The starting design is a nanobody modelled against an arsenate reductase from Alphaproteobacteria. No experimental measurements are involved: the structures and the effects on binding are all computational predictions.

Target sequence: MEYSLIYYPKCSTCVKGLALLHEHGMKPQLINYMTEGLSETQIAQIGRMIGSVRAIIREKTAIEKGVELDQSDDALIAAIVSDLSLLQRPILIKVDEAIVGRPIEAMLALK

Starting nanobody: QVQLQESGGGLVQAGGSLRLSCAASGRTSSNYIMGWFRKAPGKEREFVAAISLLDGRTYYADSVKGRFAFSRDNAKNTVYLQMNSLKPEDTAVYYCVAGHAFPVKPEDPERYFYWGQGTQVTVSS

Predicted starting complex, target first:
């Protein structure tokens, strides 16, 4: 089954999440989004697949950086495009479905 | 699963044109990037071109830029690659490919889950 994992190798949750996926026979393509980049359209589509743009923002990081969390979806997407450290990770993608791996076990729902 | 069927290959004189088609069937999605790689005997697979079905953005290898152009027919789940000003060095088997459009590293063959069977393009001098 084709999986992609939006992932940052220095994030401990991403490392633990990947190990969990491997334990369950899931072998995602790894996408280091911090070095590869993501476009506004890609981030918007991830938000649509998850059902929430707010769910793909690292809330604590946004607060530390002075990003207002009660903005419109478009404004939040633009903020994430401008600073990819705001993007929540890991995110597991299976074709038209995506899920944030927090907790990491949530990703097993896409098995 | 997605199945990819190439067509449009053949023999053409240098300076000529061909149009490759790749039809996708099965579980298709606008979340894919589709494209072409080529393999000549004795060479590694080489990225040719790709188009994101998510946003329509196109990518071309430097060796084909300005000579090859994409179009697509979303109703038929088909992408087309118009190949103009063909050179003998374009001779190869051309493989249609598909992967996720999140994010895109179009030149990396490991980013593509699906590969077609290939179509031969031969450019005679």
């Amino acid at each position: 089954m084709e999986y992609s994992l939006i992932y940052y190798p220095k994030c401990s949750t991403c490392v633990k999440g990947l190990a969990l996926l491997h334990e369950h026979g899931m072998k995602p393509q790894l996408i280091n989004y911090m070095t590869e980049g993501l476009s506004e359209t890609q981030i918007a589509q991830i938000g649509r697949m998850i059902g929430s743009v707010r769910a793909i923002i690292r809330e604590k990081t946004a607060i530390e950086k002075g990003v207002e969390l009660d903005q419109s979806d478009d404004a939040l997407i633009a903020a994430i495009v401008s600073d990819l450290s705001l993007l929540q990770r890991p995110i597991l993608i299976k074709v038209d479905e995506a899920i944030v791996g927090r907790p990491i076990e949530a990703m097993l729902a896409l098995k | 699963q997605v199945q990819l069927q190439e067509s449009g290959g053949g023999l053409v004189q240098a300076g000529g044109s061909l149009r490759l088609s790749c039809a996708a069937s099965g579980r298709t999605s606008s979340n894919y990037i589709m494209g072409w790689f080529r393999k000549a005997p004795g060479k590694e697979r080489e990225f040719v071109a790709a188009i994101s079905l998510l946003d329509g953005r196109t990518y071309y290898a430097d060796s084909v830029k300005g000579r090859f152009a994409f179009s697509r027919d979303n109703a038929k789940n088909t992408v087309y690659l118009q190949m103009n000003s063909l050179k003998p060095e374009d001779t190869a088997v051309y493989y249609c490919v598909a992967g996720h459009a999140f994010p895109v590293k179009p030149e990396d063959p490991e980013r593509y889950f699906y590969w077609g069977q290939g179509t031969q393009v031969t450019v005679s001098s």

Residues are numbered sequentially along each chain, not by an antibody scheme. All three binding loops reach the target. In CDR1, Ser29 and Asn31 hydrogen bond to the target's Asp96, and Tyr32 rests on its Val95. In CDR2, Leu54 and Asp55 lie against the target helix that carries Thr41.

CDR3 spreads most widely. Its Phe102 sits among the target's Gln42, Gln45, Ile46, Met49 and Ile93, while Pro103, Lys105 and Arg111 gather around the target's Glu36. The nanobody's His100, Phe113 and Tyr114 meet the target near Glu2. Each mutant is compared with the parent sequence, meaning the best design up to that point.

## Mutant 1: Phe113→Tyr

What does adding a hydroxyl to this CDR3 ring do?

Prediction: Phe113→Tyr is expected to hurt. Phenylalanine lies against the target's Glu2 and Gln29, whereas tyrosine keeps only Glu2. The nanobody's Lys105 gains a salt bridge to the target's Glu36, but His100 and Pro103 each lose some packing. The hydroxyl may shift the ring enough to unsettle its neighbours.

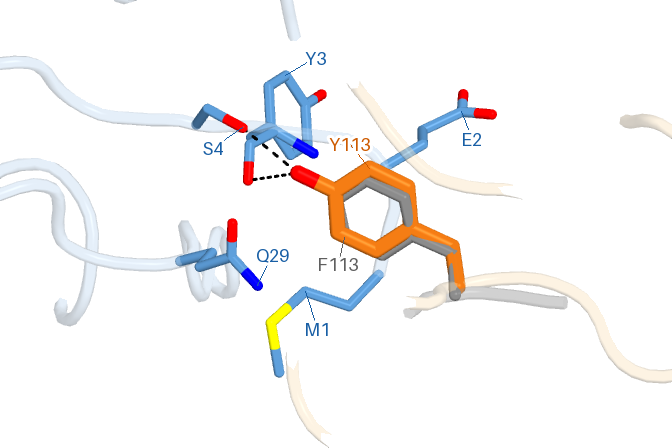
Phe113→Tyr, with the old side chain in gray, the new one in orange, and target residues including Glu2 and Gln29 in blue. Here and below, any dashes link polar atoms that lie close in one sampled model; the text goes by what most predictions agree on, which may be fewer bonds.

## Mutant 2: Phe102→Leu

Can leucine stand in for this CDR3 phenylalanine?

Prediction: Phe102→Leu is predicted to be highly damaging. The parent's ring reaches the target's nonpolar Ile46, Met49 and Ile93, along with Gln42 and Gln45. The mutant cannot be placed reliably on the target, so its contacts are unknown. Leucine is also hydrophobic, which suggests that size and shape matter here.

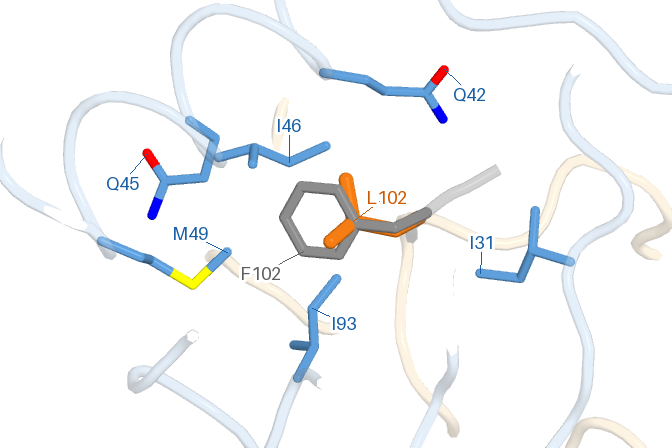
Phe102→Leu near the target's Gln42, Gln45, Ile46, Met49 and Ile93.

## Mutant 3: Phe113→Ile

How does a branched aliphatic side chain fare at position 113?

Prediction: With Phe113→Ile, the modelled interface deteriorates sharply. Isoleucine leaves the target's Glu2 and Gln29 and touches Met1 instead. The nanobody's His100 also loses its hydrogen bond to the target's Ser4 and its packing against Tyr3 and Ile93. The flat ring probably helps to position His100 as well as making contacts of its own.

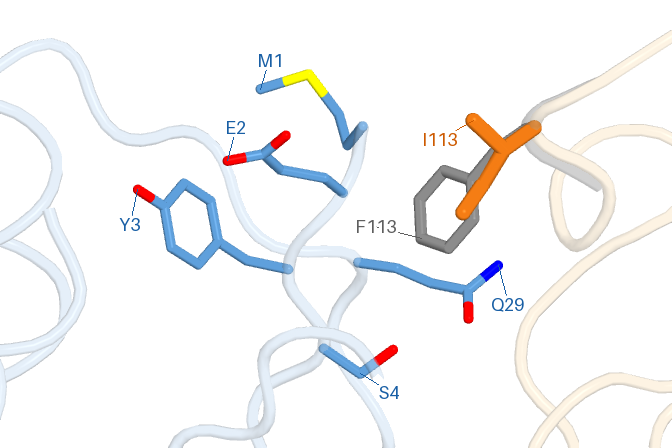
Phe113→Ile beside the target's Met1, Glu2, Tyr3, Ser4 and Gln29.

## Mutant 4: Pro103→Val

What follows when this CDR3 proline becomes valine?

Prediction: Pro103→Val is predicted to be advantageous, and the mutant becomes the parent sequence. Proline's packing against the target's Ile31, Glu36 and Leu38 gives way to a hydrogen bond from the valine backbone to Gln42. The nanobody's Val104 now meets the target's Glu36, and Tyr32 meets Glu2. Proline has no backbone NH and restricts the chain, so replacing it plausibly lets the loop settle into a better hydrogen-bonding position.

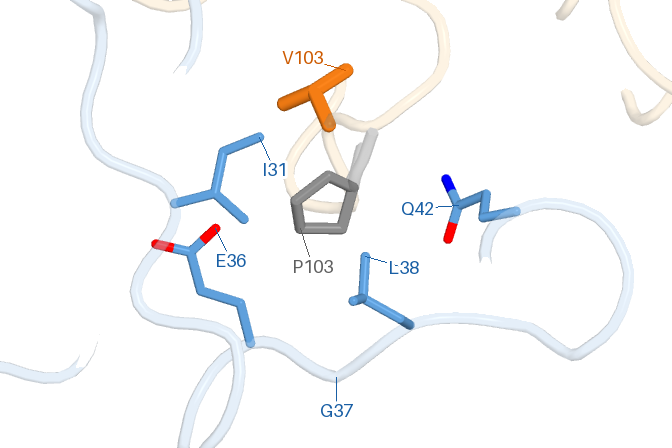
Pro103→Val with the target's Ile31, Glu36, Leu38 and Gln42.

## Mutant 5: Phe113→Tyr

Does tyrosine at 113 behave differently with Val103 in place?

Prediction: Phe113→Tyr again reduces predicted binding. Tyrosine gives up the target's Gln29 but now hydrogen bonds to Ser4 and the backbone of Tyr3. Meanwhile the nanobody's His100 loses its own bond to Ser4 and its packing on Glu2 and Tyr3, gaining a bond to the target's Val95 backbone. The hydroxyl seems to compete with His100, so its new bonds come at a neighbour's expense.

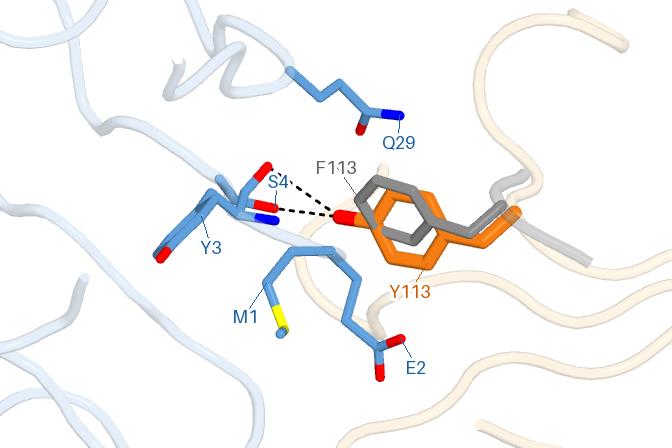
Phe113→Tyr near the target's Glu2, Tyr3, Ser4 and Gln29.

## Mutant 6: Phe102→Trp

What is the effect of a larger ring at position 102?

Prediction: Phe102→Trp is expected to hurt badly. Tryptophan keeps all of phenylalanine's target partners and adds Ile31. However, the nanobody's Val103 loses its backbone bond to the target's Gln42, and Tyr32 comes away from Glu2. The bulkier ring may fit only by displacing the surrounding loops, a cost that its own contacts do not reveal.

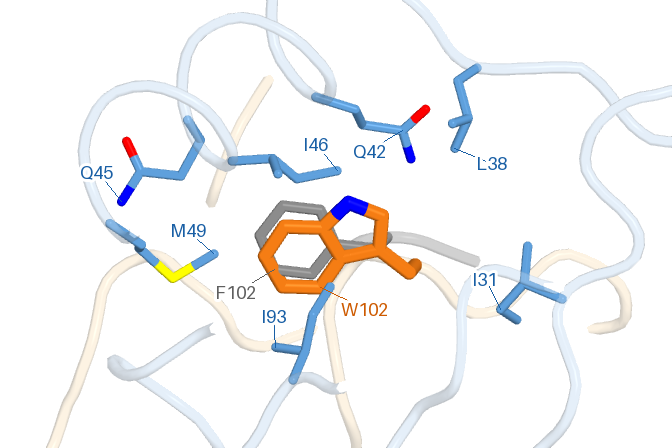
Phe102→Trp among the target's Ile31, Gln42, Gln45, Ile46, Met49 and Ile93.

## Mutant 7: Tyr32→Arg

What does a positive charge do at this CDR1 position?

Prediction: Tyr32→Arg leaves predicted binding essentially unchanged. In the parent, tyrosine hydrogen bonds to the target's Glu2 and lies against Glu2 and Val95. Arginine forms a salt bridge with Glu2 and still touches Val95. The two appear to do a similar job, pairing a polar tip with a nonpolar stretch, and Tyr32 stays.

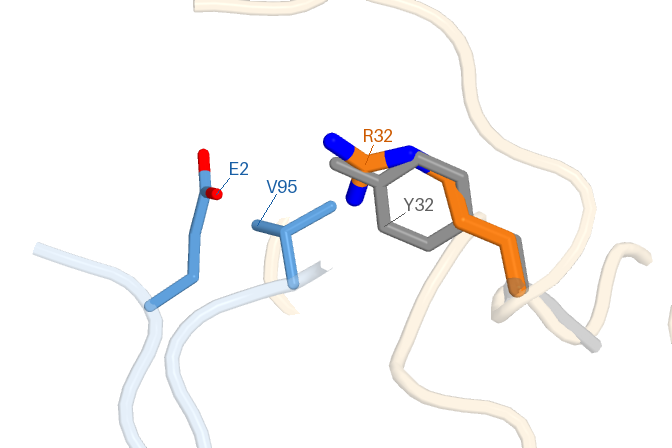
Tyr32→Arg beside the target's Glu2 and Val95.

## Mutant 8: Asn31→Asp

Can an acid of similar shape replace this CDR1 amide?

Prediction: Asn31→Asp is predicted to be very harmful. Asparagine hydrogen bonds to the target's Gln45, Asp96 and Val95 backbone, while the mutant has no dependable modelled placement. Aspartate lacks the amide's hydrogen-bond donor and would bring a negative charge close to the target's Asp96. Either could account for the result.

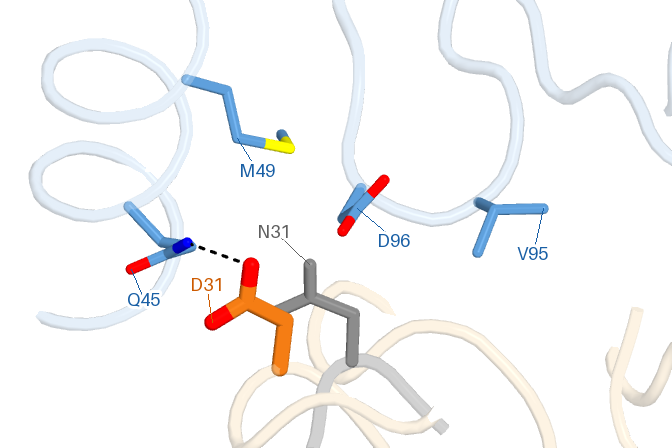
Asn31→Asp near the target's Gln45, Val95 and Asp96.

## Mutant 9: Tyr112→Asn

How does a small polar residue do in place of this CDR3 tyrosine?

Prediction: Predicted binding is greatly reduced by Tyr112→Asn. Tyrosine only grazes the target's Gln29, yet the mutant yields no trustworthy arrangement of the complex. Target contacts do not explain this. One possibility is that the ring supports the shape of CDR3 from within the nanobody.

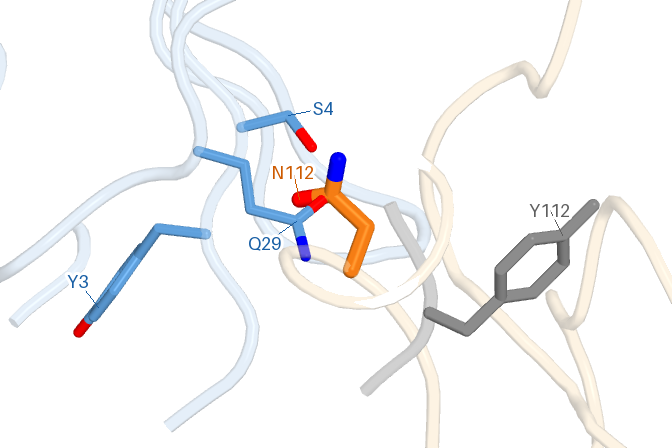
Tyr112→Asn, overlaid on the parent's pose, near the target's Tyr3, Ser4 and Gln29.

## Mutant 10: Lys105→Asn

What happens when this CDR3 lysine becomes shorter and neutral?

Prediction: Lys105→Asn is predicted to be tolerated, with no clear gain. Lysine rests against the target's Glu36, whereas asparagine has no consistent partner. The nanobody's Tyr32 also loses its packing on the target's Glu2. The lysine side chain seems to contribute little, though it remains in the parent sequence.

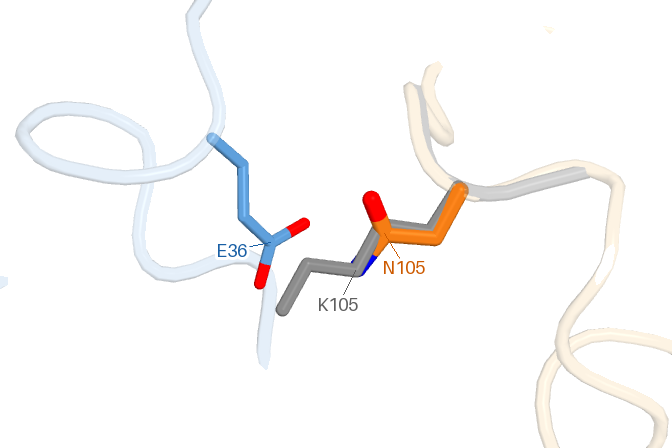
Lys105→Asn beside the target's Glu36.

## Mutant 11: Phe102→Val

How does a compact hydrophobic residue fare at position 102?

Prediction: The modelled interface deteriorates severely with Phe102→Val. Valine touches the target's Gln42 and Ile46 and makes a backbone bond to Gln42, but no longer reaches Gln45, Met49 or Ile93. In CDR1, Asn31 loses its bonds to the target's Gln45 and Asp96, and Tyr32 its bond to Glu2. Underfilling this site apparently disturbs the adjacent loop too.

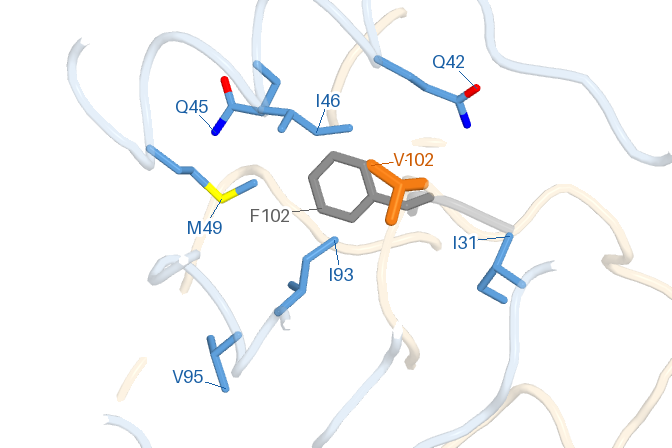
Phe102→Val among the target's Gln42, Gln45, Ile46, Met49 and Ile93.

## Mutant 12: Val103→Thr

What comes of exchanging a methyl group for a hydroxyl at position 103?

Prediction: Val103→Thr is expected to help, and it is carried into the parent sequence. Both residues make the same backbone hydrogen bond to the target's Gln42, so the contacts offer no explanation. Threonine keeps valine's branched shape, and its hydroxyl may be better suited to the polar surroundings of the target's Glu36 and Gln42.

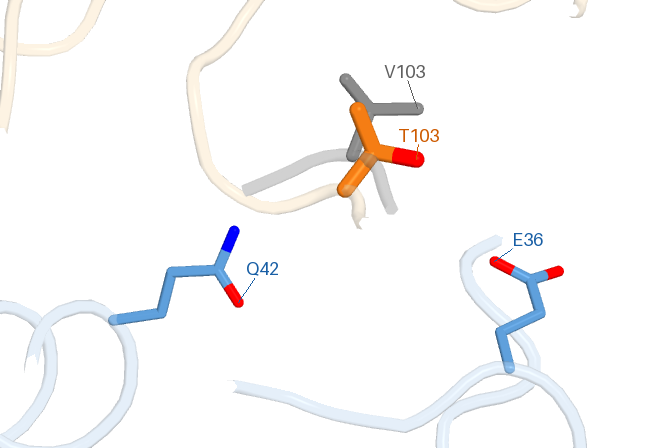
Val103→Thr near the target's Glu36 and Gln42.

## Mutant 13: Leu54→Ser

Can serine take the place of this CDR2 leucine?

Prediction: Leu54→Ser is predicted to be strongly damaging. Leucine lies across Thr41, Gln42 and Gln45 on the target helix, and the mutant cannot be positioned with any certainty. Although those target residues are polar, their carbon atoms offer a packing surface that serine is probably too small to cover.

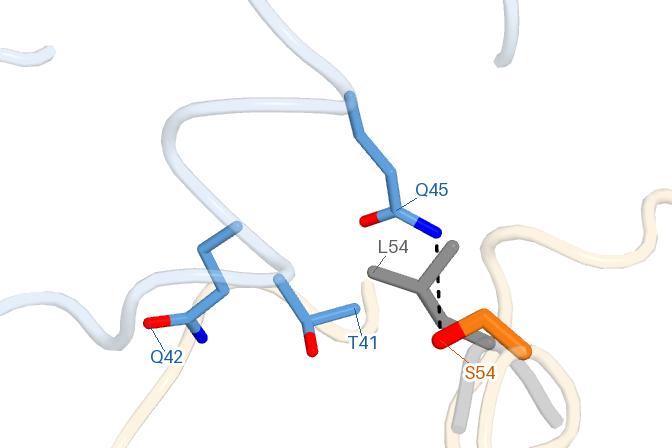
Leu54→Ser beside the target's Thr41, Gln42 and Gln45.

## Mutant 14: Ser29→Ala

What does removing this CDR1 hydroxyl do?

Prediction: Ser29→Ala is predicted to be harmful. Serine hydrogen bonds to the target's Asp96, which alanine merely brushes. The nanobody's Arg27 picks up a salt bridge to Asp96, while His100 loses its packing against the target's Ser4. The new charge pair does not seem to make up for the missing hydroxyl.

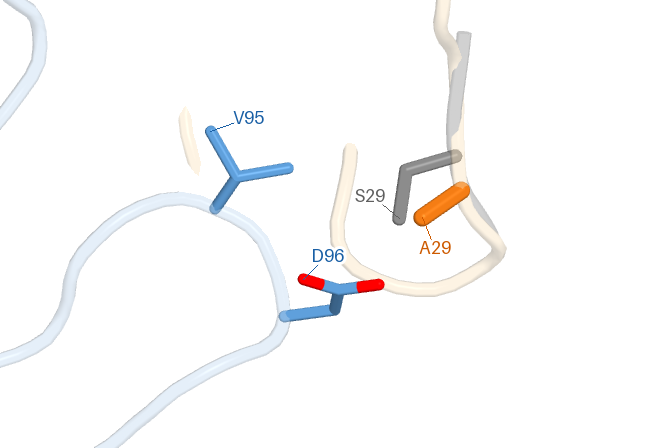
Ser29→Ala near the target's Val95 and Asp96.

## Mutant 15: Phe102→Leu

How does leucine at 102 fare now that Thr103 is next to it?

Prediction: Phe102→Leu once more leaves predicted binding much reduced. This time the mutant can be placed, and leucine touches the target's Gln42, Ile46 and Ile93 while missing Gln45 and Met49. The nanobody's His100 loses packing against the target's Glu2 and Ser4. Together with the valine and tryptophan mutants, this points to a site closely matched to phenylalanine.

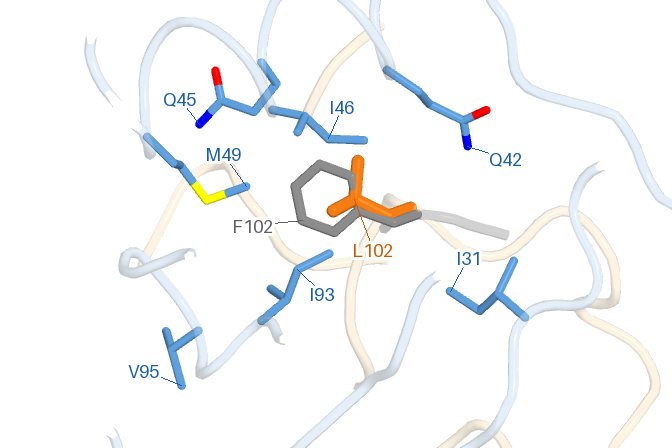
Phe102→Leu with the target's Gln42, Gln45, Ile46, Met49 and Ile93.

## Mutant 16: Arg111→Asn

What happens when a short amide replaces this CDR3 arginine?

Prediction: Arg111→Asn is expected to hurt. In the parent, arginine forms a salt bridge with the target's Glu36 and hydrogen bonds to its Leu30 backbone. Asparagine instead bonds to and rests on the target's Gln29. The nanobody's Thr103 and Glu110 also lose their backbone bonds to the target's Gln42 and Gln29, respectively. Arginine's reach and charge probably help to hold the wider loop in place.

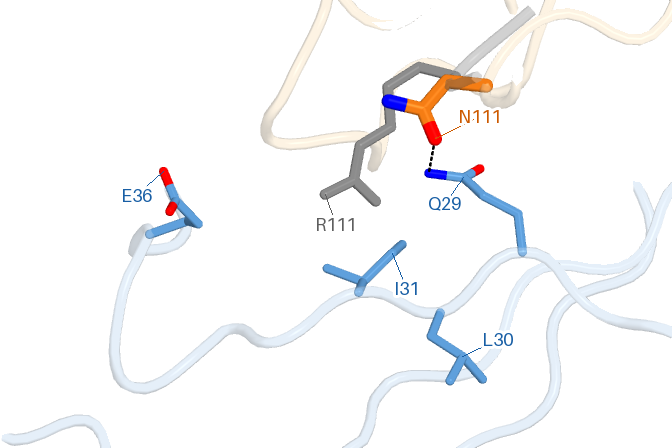
Arg111→Asn near the target's Gln29, Leu30, Ile31 and Glu36.

## Mutant 17: Val104→Met

What does a longer, unbranched side chain do at this CDR3 position?

Prediction: With Val104→Met the modelled interface improves, and the substitution is kept. Methionine retains valine's packing against the target's Glu36 and Gly37 and adds a backbone hydrogen bond to Glu36. The nanobody's Thr103 and the Lys105 backbone now bond to Glu36 as well. Arg111 trades its bond to the target's Leu30 for packing on Ile31. Removing the branch next to the backbone may let the loop close more snugly around Glu36.

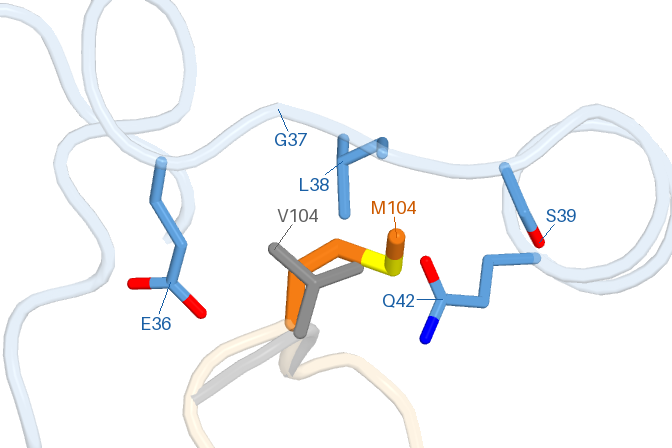
Val104→Met beside the target's Glu36, Gly37 and Leu38.

## What this target wants from a binder

The best design overall combines Pro103→Thr, reached by way of valine, with Val104→Met. Its predicted binding is greatly improved over the start, and its interface is modelled with confidence.

Final nanobody: QVQLQESGGGLVQAGGSLRLSCAASGRTSSNYIMGWFRKAPGKEREFVAAISLLDGRTYYADSVKGRFAFSRDNAKNTVYLQMNSLKPEDTAVYYCVAGHAFTMKPEDPERYFYWGQGTQVTVSS

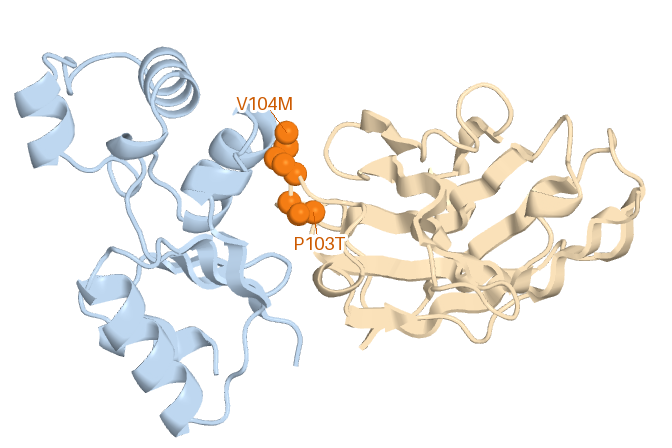
The final complex, with the target in pale blue, the nanobody in pale orange, and side chains that differ from the start as orange spheres.

The predictions favor phenylalanine at nanobody position 102, against the target's Ile46, Met49 and Ile93, with leucine covering the nearby helix from position 54. They favor phenylalanine at 113 too, where it appears to leave His100 free to bond to the target's Ser4. Near the target's Asp96, they prefer neutral hydrogen-bond donors, Ser29 and Asn31. Around its Glu36, they favor a small polar residue at 103, a flexible hydrophobic one at 104 and a long, positively charged arginine at 111.

There is some latitude at nanobody positions 32 and 105, where arginine and asparagine, respectively, are predicted to be harmless. The models argue against a smaller or larger side chain at 102, proline at 103, tyrosine or isoleucine at 113, an acid at 31 and loss of the hydroxyl at 29. They also disfavor small polar replacements for Leu54, Arg111 and Tyr112, even though Tyr112 hardly meets the target.